# Nanobody design against a Streptomycetaceae DUF35 domain-containing protein

Target sequence: MPDYRPAGALRRETVQLIPDKVGKTARFRSEIGLAGYDCMPLIGWAVVVTFEEDELPRMSVEPVVDDDCHGSIALGDLEEEVGPLTLLEIV

Starting nanobody, numbered sequentially rather than by an antibody scheme: QVQLQESGGGLVQAGGSLRLSCAASGNVFSLNSMGWYRQAPGKERELVAGIAAVGLTGYADSVKGRFTISRDNAKNTVYLQMNSLKPEDTAVYYCAVRLFQFGYSGGTYDYWGQGTQVTVSS

Predicted structure:
Amino acid sequence: MPDYRPAGALRRETVQLIPDKVGKTARFRSEIGLAGYDCMPLIGWAVVVTFEEDELPRMSVEPVVDDDCHGSIALGDLEEEVGPLTLLEIV
Amino acid sequence: QVQLQESGGGLVQAGGSLRLSCAASGNVFSLNSMGWYRQAPGKERELVAGIAAVGLTGYADSVKGRFTISRDNAKNTVYLQMNSLKPEDTAVYYCAVRLFQFGYSGGTYDYWGQGTQVTVSS
């Protein structure tokens, strides 16, 4: 199975937005083969705290992209909609 | 890599209090989460409380209102104040640190202490 958001996740909280590399393009690979998510404008980065059942909170830094369907969205939230995406490069 | 040093466990009567401490050393970076799990004999290890470097906390329902987690970021040390202890809180308590994760996939990097026994007598 593709690496999907684990069952039991309770909430995600964005605690900081970092406007770095704004205007670059983030290139991704869809791990389940969806088209249309391979290049998206980078808006910056989000520091996210994810609370999951029976686990320590997870702190992550995630790219924030501009997706045609979802607008400005942190990668982890986008992956909930479209499945796992692997960041390949920023150009 | 990361070493954890726990202290503060022991034997206490029901209704009493204990304070656990755990210091992390090594390459822990600044954006980590720390906290406590516990395991009683014959049971699965369970999360007791966790705290992110930015101060956000989470607690197991069984300890809400009785336990308070806090941290000192300069010392990479987490504390668990345990009040109104009950016999069912008897367990080995394990400190853990979860390193921050860059991105969106892959596993987590968790490190564990050796555990400290907490025994609550009735």

All structures and binding effects described here are computed, not measured.

## F100L + G106R

Both swaps are in the binder's CDR3, where F100 rests on target strand residues M59 and V61, and G106 has no stable contact.

The mutant is predicted to strengthen binding and becomes the running best. L100 keeps the old contacts and adds target S60, while R106 finds no lasting partner. Leucine may fit this strand better than a rigid ring, but the two swaps cannot be separated.

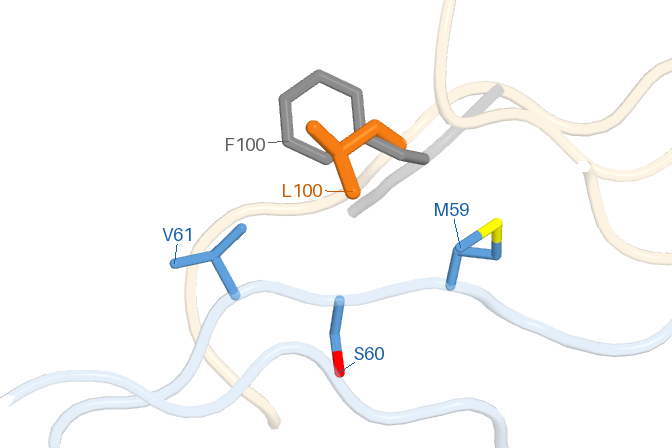
F100L beside target M59, S60 and V61, with the old side chain gray, the new one orange and target residues blue. Throughout, dashed lines are the polar contacts of just the one model drawn; only those that persist from model to model count as bonds in the text.

## R98F + G103M + Y104K

In CDR3, R98 forms a salt bridge with target E55, hydrogen-bonds to the backbone of target L56, and lies against target L56 and R58. Binder G103 pairs backbone to backbone with target V61, and binder Y104 now has no consistent contact.

These swaps are predicted to be strongly deleterious and are dropped. No reliable binding mode emerges. Phenylalanine cannot supply arginine's charge or side-chain hydrogen bonds, which is a likely cause, though the other swaps may contribute.

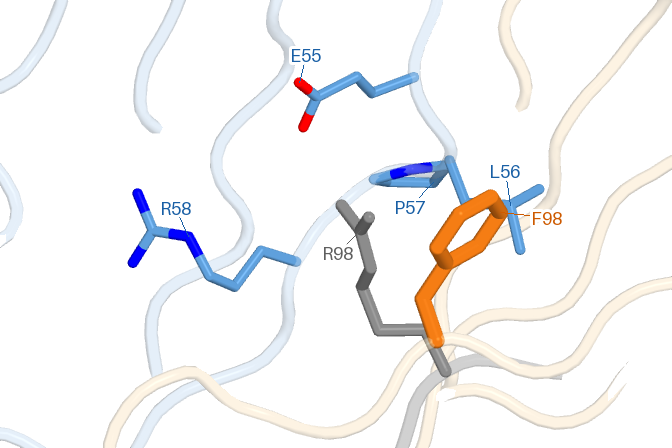
R98F overlaid on the running best's pose, with target E55, L56, P57 and R58.

## L99W + Q101F

CDR3 residue L99 only grazes target M59. Binder Q101 lies against target R58 and S60 and makes backbone hydrogen bonds with target M59 and V61.

The predicted effect is neutral, so the running best stands. Neither new ring holds a contact, and binder L100 trades target V61 for R58. That losing the Q101 contacts costs so little suggests they are dispensable.

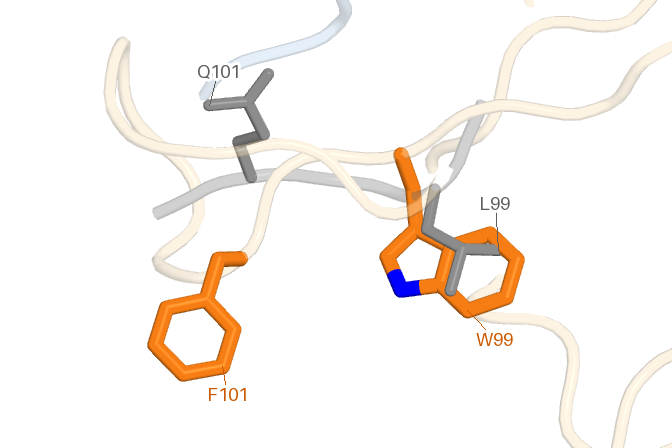
Q101F and L99W, with the old binder overlaid on the new pose and no target residue near enough to draw.

## V97I + Y104H + R106K

Of these CDR3 residues, V97 brushes target L56, while Y104 and R106 have no settled partners.

Predicted binding is essentially unchanged, and the swaps are not kept. H104 touches and hydrogen-bonds to E79 on a target helix, while I97 and K106 behave like the residues they replace. The new hydrogen bond may do little more than replace one to water.

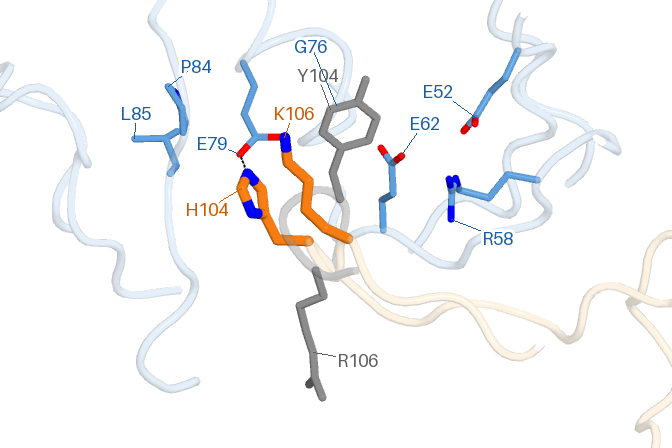
Y104H and R106K, with target residues including E62, G76 and E79.

## G50L + R98H + T108P

G50 in CDR2 lightly touches target L56 and P57, and T108 in CDR3 lightly touches target R58. Binder R98 holds the salt bridge to target E55 and the hydrogen bond to the target L56 backbone.

The mutant is predicted to weaken binding sharply and is discarded. It cannot be placed on the target with confidence. Histidine, shorter and mostly uncharged, is probably a poor substitute for arginine, although leucine could also crowd the target loop and proline could distort CDR3.

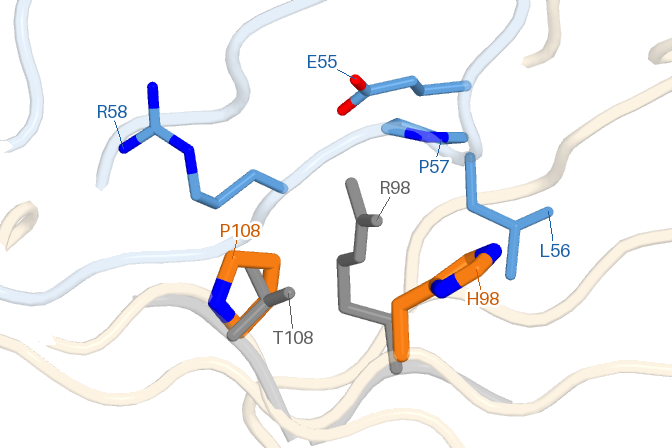
R98H and T108P overlaid on the running best's pose, with target E55, L56, P57 and R58.

## Y104L + G107K + T108D

In CDR3, Y104 and G107 make no persistent contact, and T108 just reaches target R58.

This combination is predicted to be neutral and is not carried forward. L104 meets target L87. Binder D108 forms a salt bridge with target R58 but also sits near target E55, so attraction and repulsion may cancel.

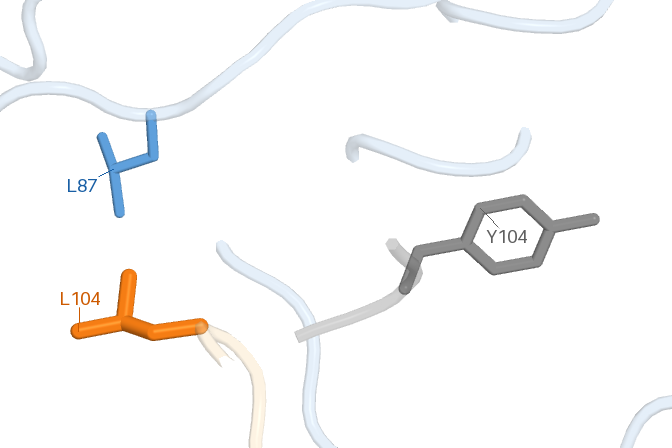
Y104L beside target L87, with the old binder overlaid on the new pose.

## L56Y + Q101T + S105Y

The binder's own L56, in CDR2, sits against target E13, V49 and F51. In CDR3, Q101 touches target R58 and S60 and pairs with the backbone of target M59 and V61, while S105 has no regular partner.

No clear change in binding is predicted, and the running best is retained. The pose shifts: Y56 lies on target V15 and F51, and binder A52 leaves target V49. T101 preserves the backbone bonds, which need no particular side chain, and Y105 stays unengaged. The patch under binder position 56 seems to accept a ring, with no evident gain.

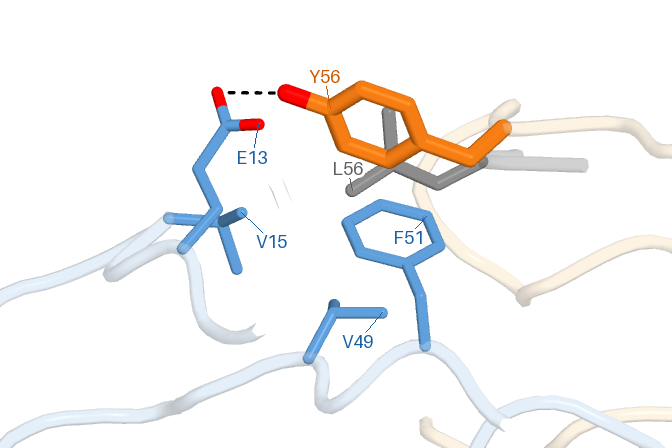
L56Y with target E13, V15, V49 and F51.

## G58N + F102I + G107K

G58 in CDR2 makes only glancing contact with target F51, as does F102 in CDR3 with target V61. Binder G107 has no stable contact.

The swaps are predicted to be beneficial, and this mutant takes over as the running best. N58 settles against target F51 and P57 and hydrogen-bonds to the backbone of target E55. I102 remains marginal and K107 unengaged. Asparagine, reaching a loop that glycine could not grip, is the likeliest contributor, though it is not tested alone.

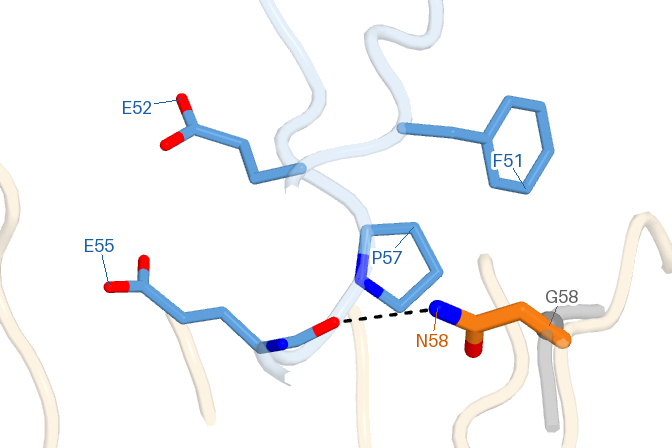
G58N with target F51, E52, E55 and P57.

## A53S + A96E + L99E

A53 in CDR2 and L99 in CDR3 both skim target M59, and A96 in CDR3 skims target L56.

Stronger binding is predicted, making this the new running best. The longer E96 packs against target L56, S53 changes little, and E99 has no lasting contact. Elsewhere in CDR3, Y104 now hydrogen-bonds to target D20 and touches target V61, while R98 and Q101 lose contacts with target R58 and L100 leaves target V61. The gain may come partly from a resettled loop rather than from the new side chains directly.

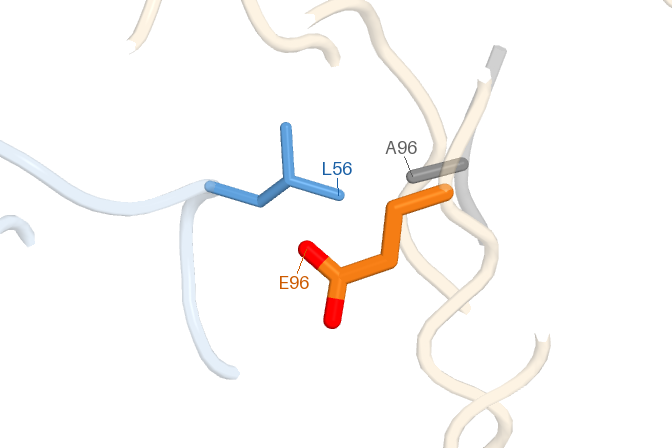
A96E beside target L56.

## N32D + L100I + T108D

N32 in CDR1 and T108 in CDR3 lie at the fringe of target M59. Binder L100 rests on target M59 and S60.

The prediction is a large loss of binding, so the mutant is set aside. D32 gains a hydrogen bond to the target M59 backbone, I100 keeps only target M59, and D108 grazes target R58. Binder L31, L47 and A52 lose hydrophobic contacts with target M59, L56 and V49, respectively. That lost packing, perhaps with the cost of adding negative charge near an acidic target, may outweigh the new bond.

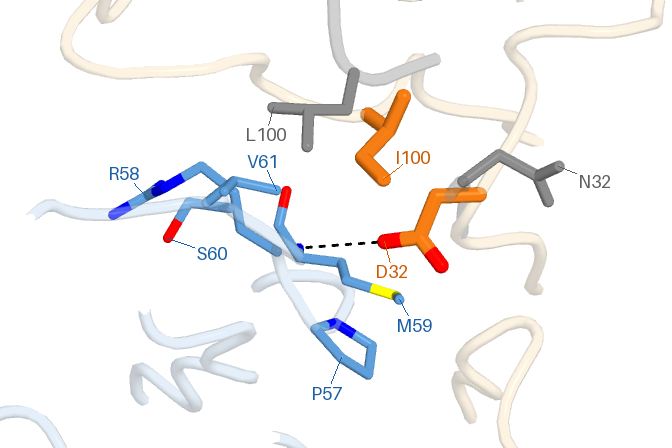
L100I and N32D along target residues P57 to V61.

## V54I + L100F + R106P

V54 in CDR2 covers target V15 and M59, and L100 in CDR3 covers target M59 and S60. In this running best, binder R106 lies across target S60, E62 and L75 and forms a salt bridge with target E79.

This mutant is predicted to be highly deleterious and is not kept. I54 adds target V49 and F100 sits on target R58 and M59, but P106 holds no contact, and binder Y104 lets go of target D20. Losing the arginine's salt bridge and packing is a plausible cause, and proline may also reshape the loop.

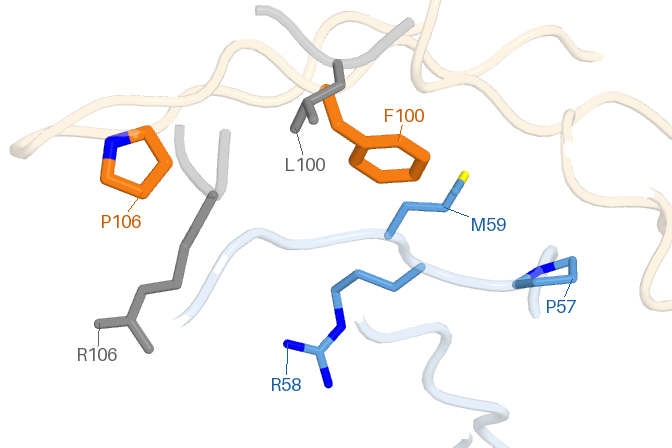
R106P and L100F with target P57, R58 and M59, the old binder overlaid on the new pose.

## G35D + V54Q + R98P

Binder G35, in CDR1, is in faint contact with target L56, and binder V54 sits on target V15 and M59. Binder R98 still grips target E55 and L56, despite the like charge of target R58 nearby.

Binding is predicted to weaken greatly, leaving the running best in place. The mutant has no dependable pose. Each swap could hurt: proline removes the salt bridge, while aspartate and glutamine bring polar groups to hydrophobic surfaces.

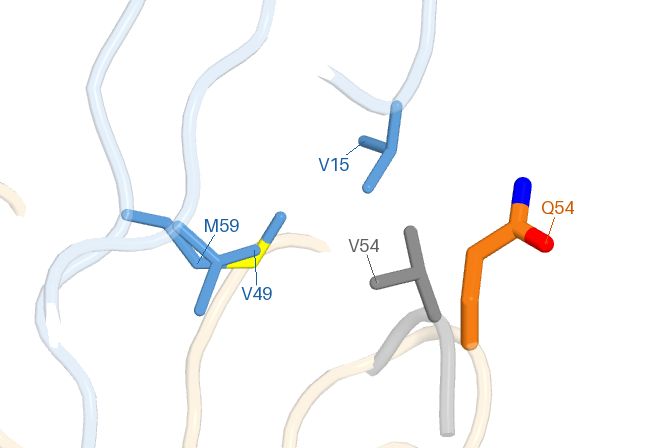
V54Q overlaid on the running best's pose, with target V15, V49 and M59.

## N32D + T108P

N32 in CDR1 and T108 in CDR3 each have only a slight contact with target M59.

The pair is predicted to be severely deleterious and is dropped. No convincing complex forms, which such minor contacts do not explain. Each swap also appears in an earlier mutant with a large predicted loss, so charge or loop shape may matter.

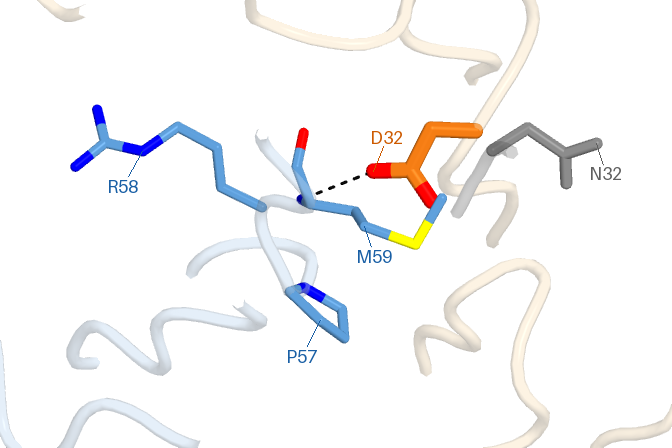
N32D with target P57, R58 and M59.

## L100M + R106G

In CDR3, L100 lies on target M59 and S60, while R106 spans target S60, E62 and L75 and pairs with target E79.

A steep drop in binding is predicted, and neither swap is retained. M100 keeps leucine's contacts and adds target V61, but G106 has no side chain to replace the arginine's. The hydrogen bond from binder Y104 to target D20 also goes. As with R106P, the loss points to a role for arginine in this pose.

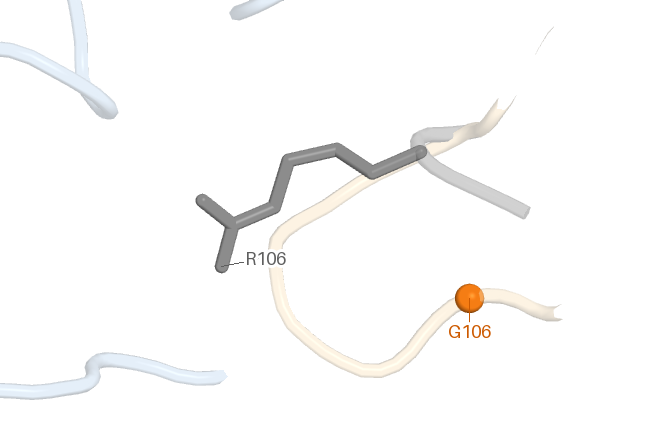
R106G, with the old binder overlaid on the new pose and no target residue near enough to draw.

## L56Q + R98P + L100N

Binder L56 contacts target E13, V49 and F51, and binder L100 contacts target M59 and S60. Binder R98 bonds to target E55 and the target L56 backbone.

Together the swaps are predicted to weaken binding drastically, so they are discarded. No trustworthy pose is found. Polar amides probably suit these largely hydrophobic patches poorly, but the loss of R98 could be enough by itself.

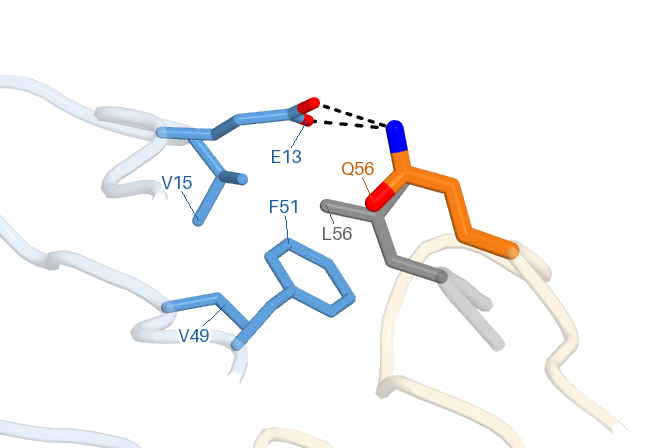
L56Q with target E13, V15, V49 and F51.

## N32G + S33D + N58K

In CDR1, N32 brushes target M59, and S33 sits against target P57 and hydrogen-bonds to its backbone. N58 in CDR2 touches target F51 and P57 and bonds to the target E55 backbone.

The predicted effect is strongly deleterious, and the running best holds. The binder's placement becomes uncertain. Aspartate would be a poor partner for a backbone carbonyl, and lysine may be too long for asparagine's niche, even with acidic target residues nearby.

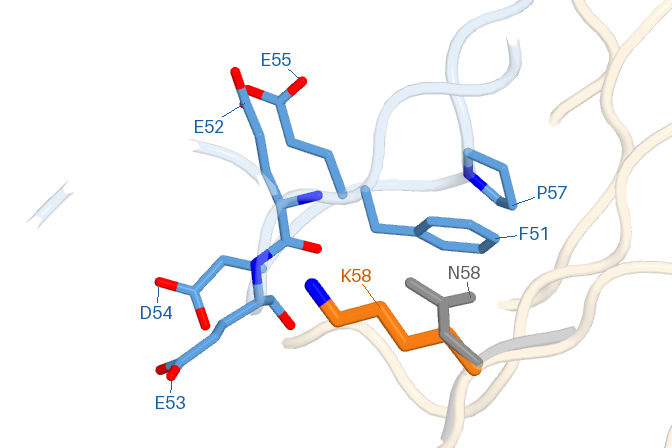
N58K overlaid on the running best's pose, with target F51 to E55 and P57.

## S33L + Y104M

Binder S33 packs against target P57 and bonds to its backbone. Binder Y104 hydrogen-bonds to target D20 and lies against target D20, W45 and V61.

Much weaker binding is predicted, and the mutant goes no further. It has no well-defined binding mode. Both swaps remove a hydroxyl, and leucine may also be too bulky beside target P57. Position 104 tolerated swaps earlier, but that was before its tyrosine reached target D20.

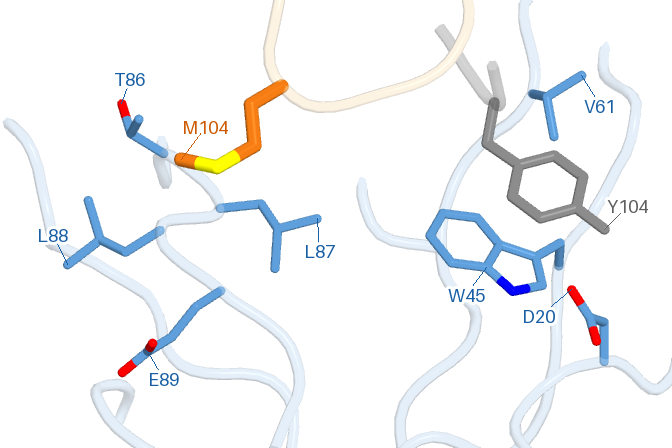
Y104M overlaid on the running best's pose, with target residues including D20, W45 and V61.

## L100M + S105V

In CDR3, L100 touches target M59 and S60, and S105 pairs backbone to backbone with target V61.

This pair is predicted to be deleterious and is not adopted. M100 again adds target V61, but V105 loses the backbone pairing, which passes to binder Q101 and G103. Binder Y104 leaves target D20. The loop seems to slip into a less favorable alignment. The predicted loss is milder than with L100M + R106G, suggesting that R106G is more damaging than S105V.

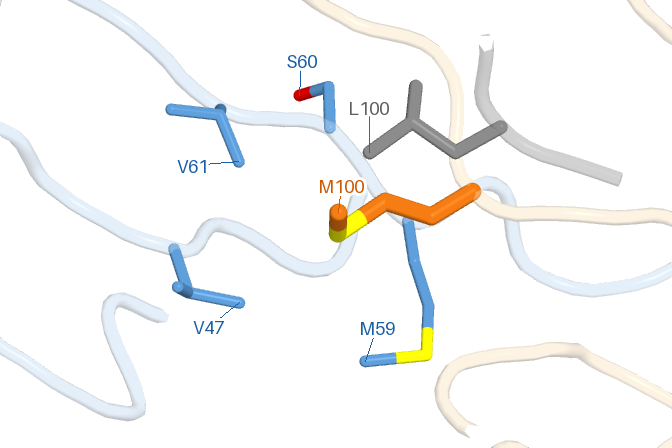
L100M with target V47, M59, S60 and V61.

## L31A + E96P + Y104F

L31 in CDR1 rests on target M59, and E96 in CDR3 on target L56. Binder Y104 bonds to target D20 and packs against target W45 and V61.

The mutant is predicted to weaken binding, and the running best is unchanged. A31 and P96 keep the old contacts, but F104 moves to target P63, L87 and I90. Binder S105 loses its backbone pairing, and binder R106 leaves target S60 and E62. The tyrosine hydroxyl may help hold this stretch in place, though the other swaps could share the blame.

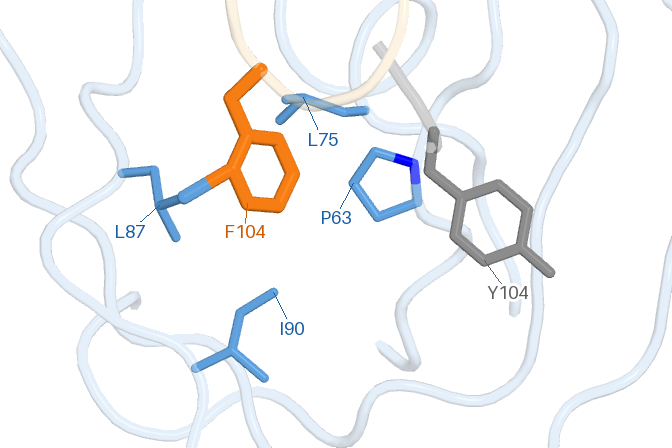
Y104F with target P63, L75, L87 and I90, the old binder overlaid on the new pose.

## Final design

The best design overall carries A53S + G58N + A96E + L99E + F100L + F102I + G106R + G107K. It is predicted to bind far better than the starting nanobody, with moderate confidence in the modelled interface.

Final sequence: QVQLQESGGGLVQAGGSLRLSCAASGNVFSLNSMGWYRQAPGKERELVAGIASVGLTNYADSVKGRFTISRDNAKNTVYLQMNSLKPEDTAVYYCEVRELQIGYSRKTYDYWGQGTQVTVSS

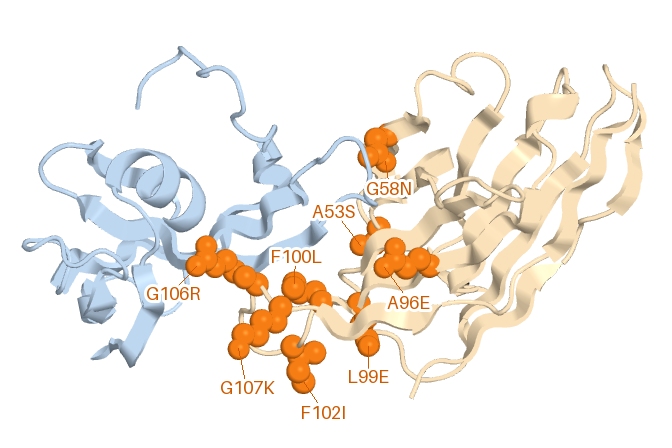
The final complex, with the target pale blue, the binder pale orange and side chains that differ from the start as orange spheres.

## What this target wants from a binder

The predictions favor a close grip on the target's E55 to P57 loop. Arginine at binder position 98 supplies a salt bridge and a backbone hydrogen bond, and every mutant replacing it loses a reliable pose. Small polar side chains, binder S33 and N58, bond to the same loop's backbone, while framework Y37 and L47 and CDR3 E96 pack against it.

On the target strands around V15, V49 and M59, and at nearby F51, the predictions favor hydrophobic side chains: binder L31, A52, V54, L56 and L100. Further along, they favor a CDR3 arranged so that Y104 reaches target D20, the S105 backbone pairs with target V61, and R106 reaches target E79.

The predictions disfavor polar swaps on the hydrophobic patches, bulk or charge at binder position 33, aspartate at 32, proline at 98, 106 or 108, and swaps that disturb binder residues 104 to 106 once they are engaged. Because every mutant combines swaps, these preferences for individual positions remain inferences.